Researcher: The target is the DUF721 domain-containing protein from Luteibaculum oceani.

Target sequence: MLFTLSIKRQNSEPLGAVIKRLLKAYRLNDKYYKVAIEEEWKQLMGPLITKHTESIYYKEGKLVIKLSSAVLRQELSFGKEKIMRSINKALGEPIIKTVELR

Starting binder: DEEEEEEEEEAEESSLKILHSAVKMLEKIDKKMKEVEKKLKKSKDEEEKKELKKQLEQLEEQREALEKFIAILIAYVNQFSQ

Here is the predicted structure of the unmutated complex.
């Protein structure tokens, strides 16, 4: 009848914090957040912008998005902070500190 | 060798997508539990309280199962990092 440590700590520690500590301990946090950011980017921007997204790179707070359209890159550069806030909100935490469009 | 590495990378990526979905689901369960707890605190109807307590118990069971699934998935994904 023993359960995980996360169940024992539900009243004193947020559940998401335990999972995030596990990801960091296994050195999976950047890989996990890259995939999570890709999924949220598709939801936020829609299929047209996603189709023009060549690559997404994430490491230690830095998000770099490579776009195949110079026009789109220029348009999105105006809203970099809004993009950052929207994705961080969807992930429930401010894991993105800077955004670079290339 | 190259095919095996590509298959592992696809499995890792697919598993991380499932993990992200599971984490979002866990957050929805936590949010729902907070809503039910708030209603339970305000309720003056004993039959409503009984139903709300039952809902909390069911949500706790769902959360526990999801936590176990997430732990297994993290351990599975970790094998690709070694």
């Amino acid at each position: 009848m023993l359960f995980t440590l996360s169940i024992k700590r539900q009243n004193s520690e947020p559940l998401g914090a335990v999972i995030k500590r596990l990801l960091k301990a296994y050195r999976l946090n950047d890989k996990y957040y890259k995939v999570a950011i890709e999924e949220e980017w598709k939801q936020l921007m829609g299929p047209l912008i996603t189709k023009h997204t060549e690559s997404i790179y994430y490491k230690e707070g830095k998000l770099v998005i490579k776009l195949s359209s110079a026009v789109l890159r220029q348009e999105l550069s105006f809203g970099k902070e809004k993009i950052m806030r929207s994705i961080n909100k969807a992930l429930g935490e401010p894991i993105i500190k800077t955004v670079e469009l290339r | 060798d190259e095919e095996e590495e590509e298959e592992e990378e696809e499995a890792e990526e697919s598993s991380l997508k499932i993990l992200h979905s599971a984490v979002k689901m866990l957050e929805k369960i936590d949010k729902k539990m907070k809503e039910v707890e708030k209603k339970l605190k305000k309720s003056k109807d004993e039959e409503e309280k009984k139903e709300l307590k039952k809902q909390l118990e069911q949500l706790e069971e769902q959360r526990e199962a999801l936590e176990k699934f997430i732990a297994i998935l993290i351990a599975y994904v970790n094998q690709f990092s070694q």

Modeller: Every structure and every effect on binding here comes from computation, not from an experiment.

Researcher: With the starting binder as the reference, what does E12K/E13K/H20D/V77F do?

Modeller: Computed binding goes down sharply, and no reliable pose emerges. In the reference, binder E12 forms a salt bridge with target K31, and binder H20 hydrogen-bonds to target Y32 and E40. E12K and H20D would put like charges together at both sites, a plausible cause, though the four edits cannot be separated.

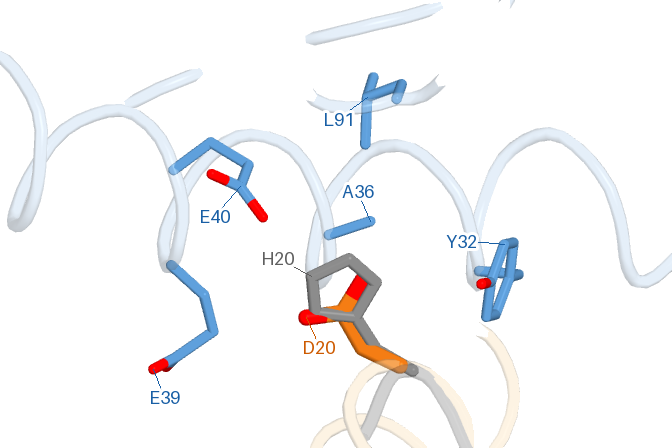
H20D laid onto the reference pose near target Y32, A36, E39 and E40, with the old side chain gray, the new one orange and target residues blue. Only one of the repeated predictions is pictured each time, with dashes for its possible hydrogen bonds; the description keeps to bonds found in a majority of the models.

Researcher: What about L16N/E27I, both in the first helix?

Modeller: Predicted affinity falls steeply, leaving the binder's placement uncertain. Binder L16 rests against target K31, Y32 and V35, whereas binder E27 only grazes target L91. I suspect that polar asparagine suits the leucine's greasy patch poorly, but neither edit is isolated.

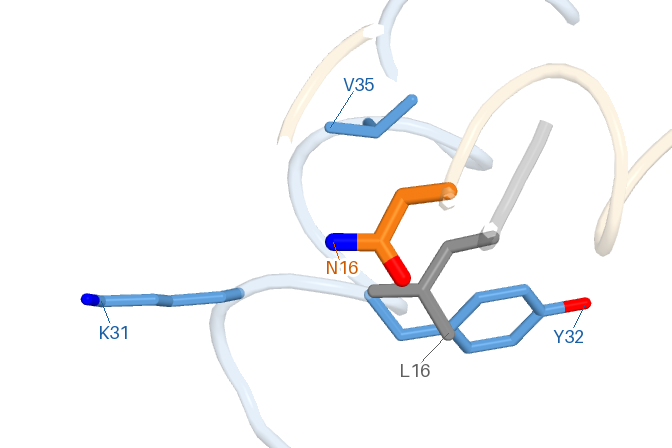
L16N beside target K31, Y32 and V35.

Researcher: How does E47K/R63H/V77A/N78H fare, in the second helix?

Modeller: Computed binding is about level. Binder position 63 trades target L15 for I7, and the smaller A77 nearly loses target L28. Binder H78 keeps the contact with target Y26 and adds a hydrogen bond to its backbone, while position 47 has no steady partner. Gains and losses may cancel, and the reference stays.

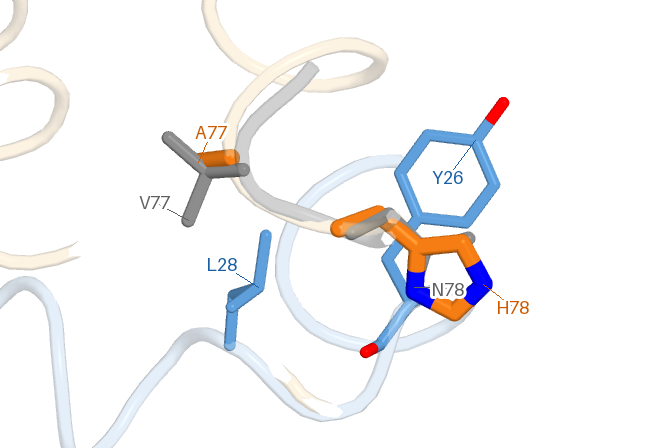
N78H and V77A with target Y26 and L28.

Researcher: And L16T/R63Q/E64F/E67P?

Modeller: Predicted affinity falls a long way, with no dependable pose. Threonine offers less nonpolar surface at binder position 16, and proline could disrupt the second helix where R63 and E67 meet target L15. Either might contribute.

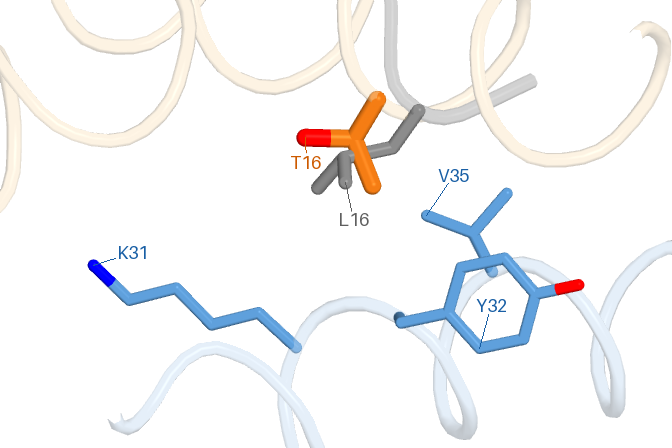
L16T beside target K31, Y32 and V35.

Researcher: What does L19F do alone?

Modeller: Computed binding goes down. The leucine, in the first helix, lies against target Y32, and phenylalanine also reaches target I19 and L23. However, the pose shifts and binder I74 loses target L23, even as new polar contacts form elsewhere. The ring may be too bulky to fit without moving its neighbours.

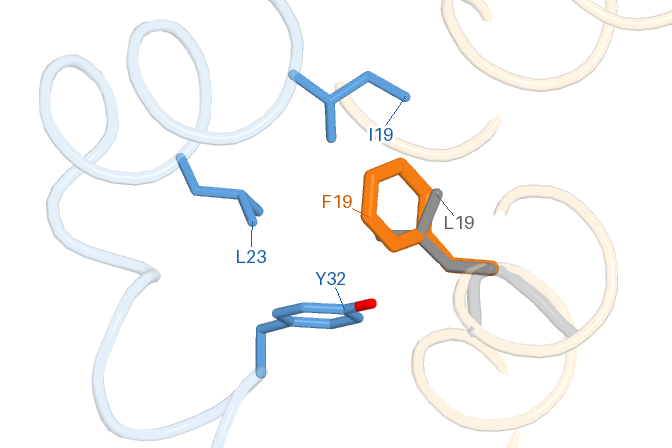
L19F among target I19, L23 and Y32.

Researcher: And V23L, one turn along that helix?

Modeller: Predicted affinity rises. Valine touches target I19, while leucine spans target I19 and Y32, and binder L19 gains a contact with target L23. One extra carbon seems to fill this hydrophobic space more completely. This variant becomes the reference.

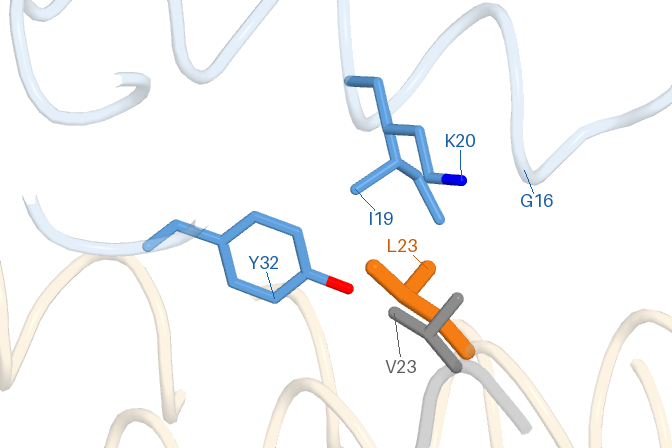
V23L with target G16, I19, K20 and Y32.

Researcher: What happens with I70M, in the second helix?

Modeller: Computed binding hardly changes. Methionine sits against target I19 just as isoleucine does, suggesting that either nonpolar side chain serves. A hydrogen bond appears between binder S81 and target K31 without evident benefit, and the edit is not kept.

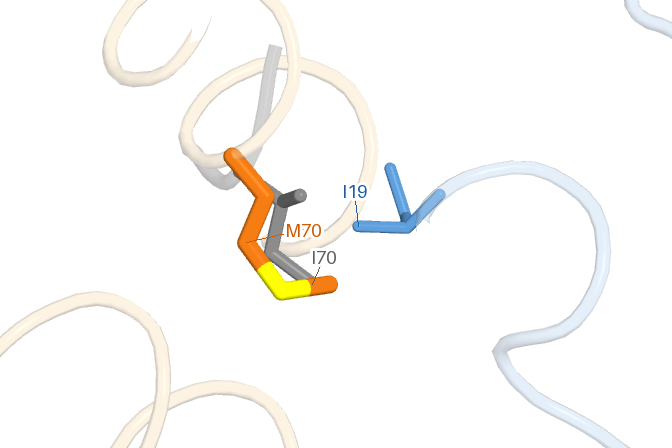
I70M next to target I19.

Researcher: What about L16F/I70M?

Modeller: Computed binding goes up. Binder F16 retains the leucine's contacts with target K31, Y32 and V35 and adds target L28, while M70 stays on target I19. Target L15 gains binder D30 as a partner and loses binder E67. Since I70M alone is neutral, the aromatic ring's wider coverage is the likely cause. Both edits join V23L in the reference.

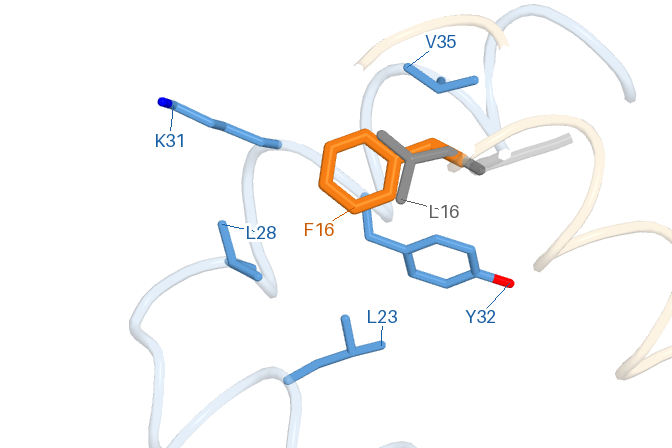
L16F among target L23, L28, K31, Y32 and V35.

Researcher: How does E37Q fare?

Modeller: Predicted affinity holds steady. Neither side chain at this first-helix position makes a lasting target contact, so the charge probably matters little. The reference stands.

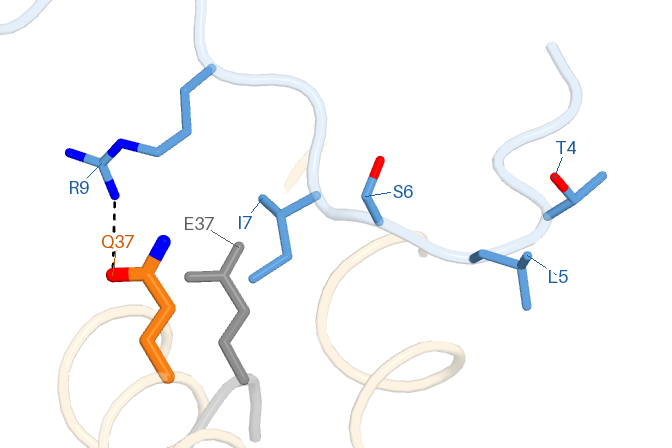
E37Q with target T4, L5, S6, I7 and R9.

Researcher: And D30Q/E67M/V77K/Q82N?

Modeller: There is a large fall in predicted affinity. Binder M67 gains packing against target I7 and I19, but Q30 only brushes target L15, K77 nearly lets go of target L28, and N82 loses the glutamine's hydrogen bond to the backbone of target Y26. Together, those losses appear to outweigh the gain.

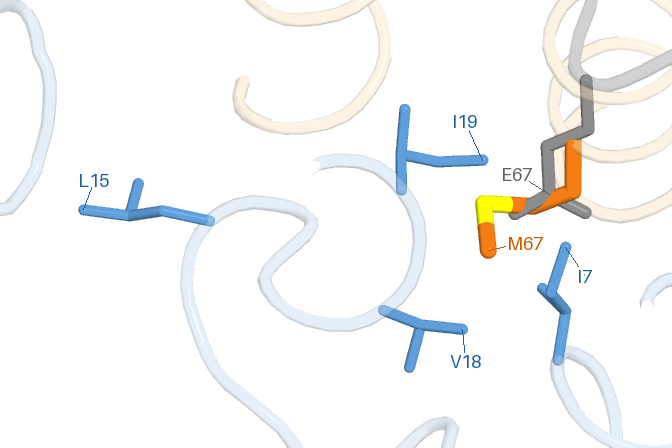
E67M with target I7, L15, V18 and I19.

Researcher: What does E37S do?

Modeller: Computed binding stays about the same, so E37 remains. Serine, like glutamate and glutamine, finds no stable partner on the target, which suggests this position lies outside the working interface.

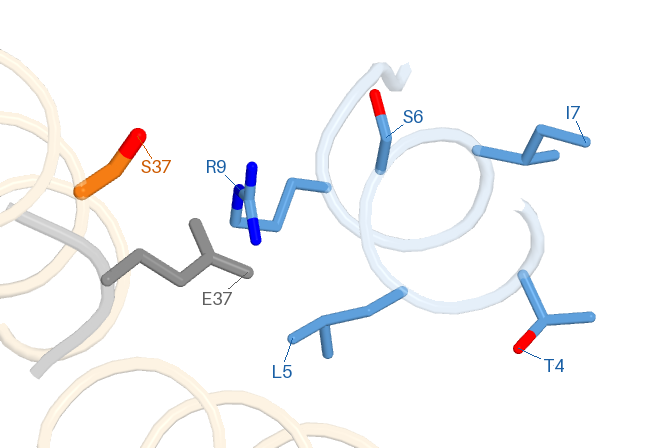
E37S with target T4, L5, S6, I7 and R9.

Researcher: What about L19F on the current reference?

Modeller: Predicted affinity falls again. Binder L19 already touches target L23 and Y32. Phenylalanine adds target I19, but binder L23 loses that same residue, and binder K17 loses target V35. In both backgrounds the ring seems to win contacts at its neighbours' expense.

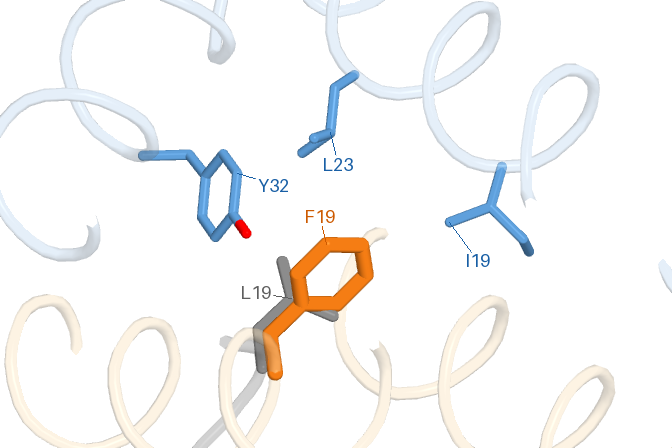
L19F beside target I19, L23 and Y32.

Researcher: And I74W, in the second helix?

Modeller: It sends computed binding down. Tryptophan meets target L22, L23 and Y26, just as isoleucine does. Some first-helix contacts appear, but binder D30, M70 and V77 lose target L15, I19 and L28, respectively. The large ring may prop apart surfaces that otherwise fit closely.

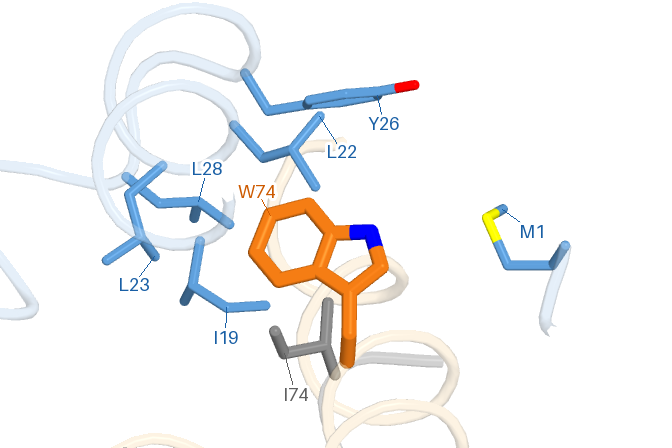
I74W near target L22, L23 and Y26, with the old binder laid onto the new pose.

Researcher: How does L26M fare?

Modeller: Predicted affinity is essentially unchanged. Both side chains reach from the first helix to target L15, a loop residue that apparently accepts either hydrophobic shape. The reference keeps leucine.

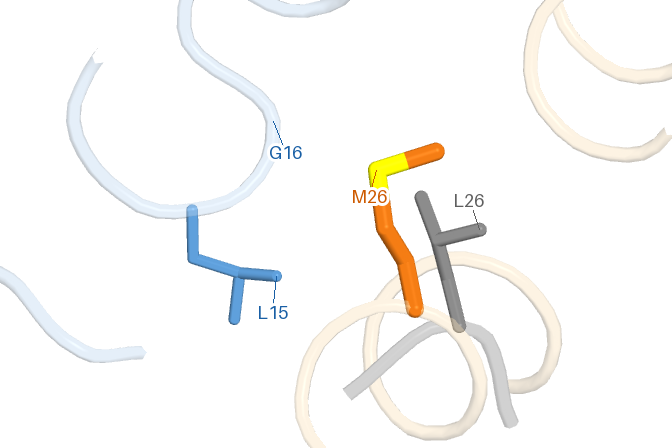
L26M beside target L15 and G16.

Researcher: What happens with E12Y?

Modeller: Computed binding goes down. The glutamate's salt bridge from the first helix to target K31 disappears, and tyrosine finds no steady contact in its place. Elsewhere, binder K17 loses target V35 and binder K68 gains target L5. The missing charge pair is the simplest explanation.

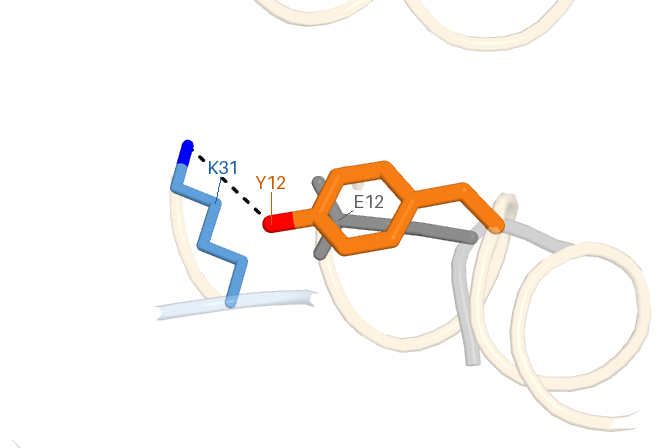
E12Y with target K31.

Researcher: And H20N/L23H/A71R/I74V?

Modeller: Predicted affinity falls heavily, and the pose is too uncertain to read. In the reference, binder H20 and L23 both meet target Y32, A71 grazes target I19 and L22, and I74 covers target L22, L23 and Y26. Shortening two contact residues while bringing polar groups to a hydrophobic surface could explain it, but no single edit can be blamed.

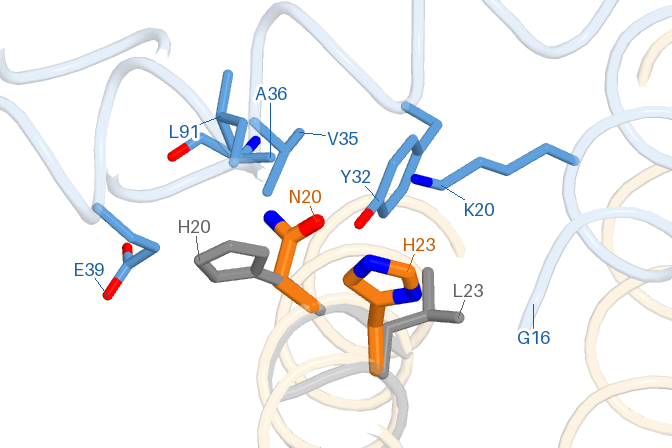
H20N and L23H laid onto the reference pose near target G16, K20, Y32, A36 and E39.

Researcher: What does D1S/K54A/R63T/N78H do?

Modeller: Predicted affinity rises, and all four edits enter the reference. In the second helix, T63 keeps the contact with target L15 and H78 the one with target Y26. Binder positions 1 and 54 have no steady partner before or after. The contacts do not explain this gain.

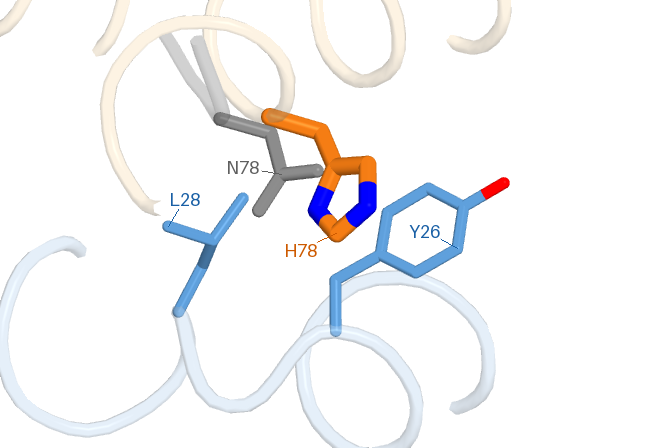
N78H with target Y26 and L28.

Researcher: What about L26M/E64R?

Modeller: Computed binding is level, so neither edit is kept. Methionine again stands in for leucine against target L15, and the charge reversal in the second helix occurs at a position with no lasting target contact.

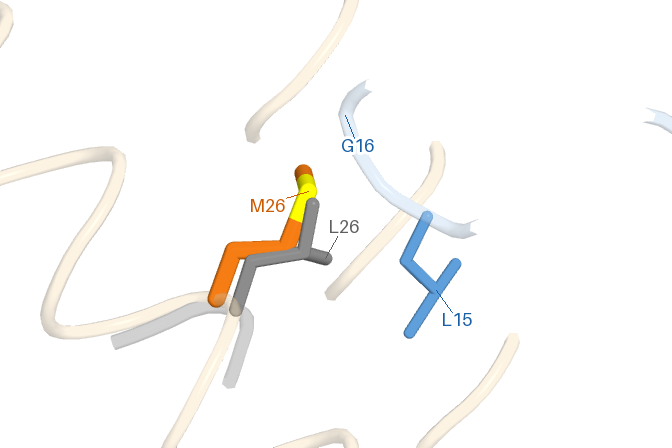
L26M next to target L15 and G16.

Researcher: And L19W/E27F/D30V/T63Y?

Modeller: Computed binding goes far down, without a trustworthy pose. Binder L19 fits against target L23 and Y32, and tryptophan may crowd that site, as phenylalanine seems to. But D30V and T63Y also alter two partners of target L15, and E27F adds bulk near target A90, so the cause remains open.

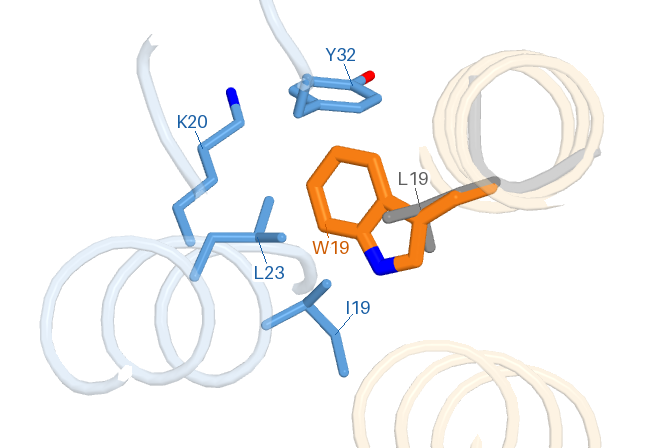
L19W laid onto the reference pose near target I19, K20, L23 and Y32.

Researcher: Which design is best overall?

Modeller: The one carrying D1S/L16F/V23L/K54A/R63T/I70M/N78H. Its predicted affinity is far above the starting binder's, and its interface is modelled with confidence.

Final binder: SEEEEEEEEEAEESSFKILHSALKMLEKIDKKMKEVEKKLKKSKDEEEKKELKAQLEQLEEQTEALEKFMAILIAYVHQFSQ

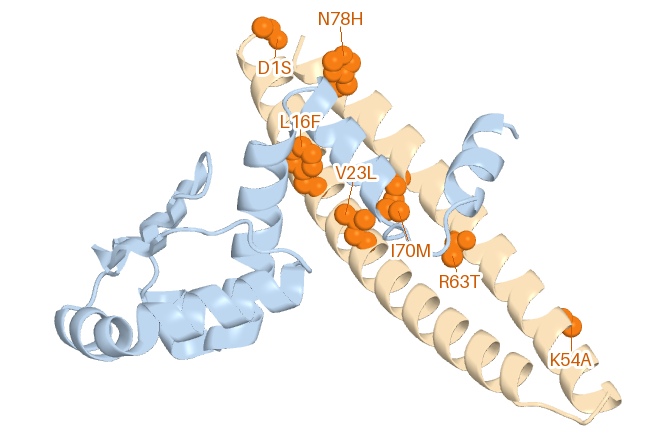
The whole final complex, with the target pale blue, the binder pale orange and side chains that differ from the start as orange spheres.

Researcher: What does this target want from a binder?

Modeller: The predictions favor a closely fitted hydrophobic face across two helices. On the first, aromatic F16 covers target L28, K31, Y32 and V35, while leucines at binder positions 19 and 23 share target Y32. On the second, they favor isoleucine over tryptophan at 74, against target L22, L23 and Y26. Binder position 70 accepts isoleucine or methionine against target I19, and position 26 accepts leucine or methionine against target L15.

Around that face, they favor keeping the salt bridge from binder E12 to target K31. The best design also retains binder H20, hydrogen-bonded to target Y32 and E40, and binder K24, paired with target E40, though neither is tested alone.

They argue against large rings at binder positions 19 and 74. Less certainly, because those edits come in groups, they disfavor polar residues at 16 and 23, lysine at 77 and proline within a helix. Added bulk appears to help computed binding where it fills space without displacing neighbouring side chains.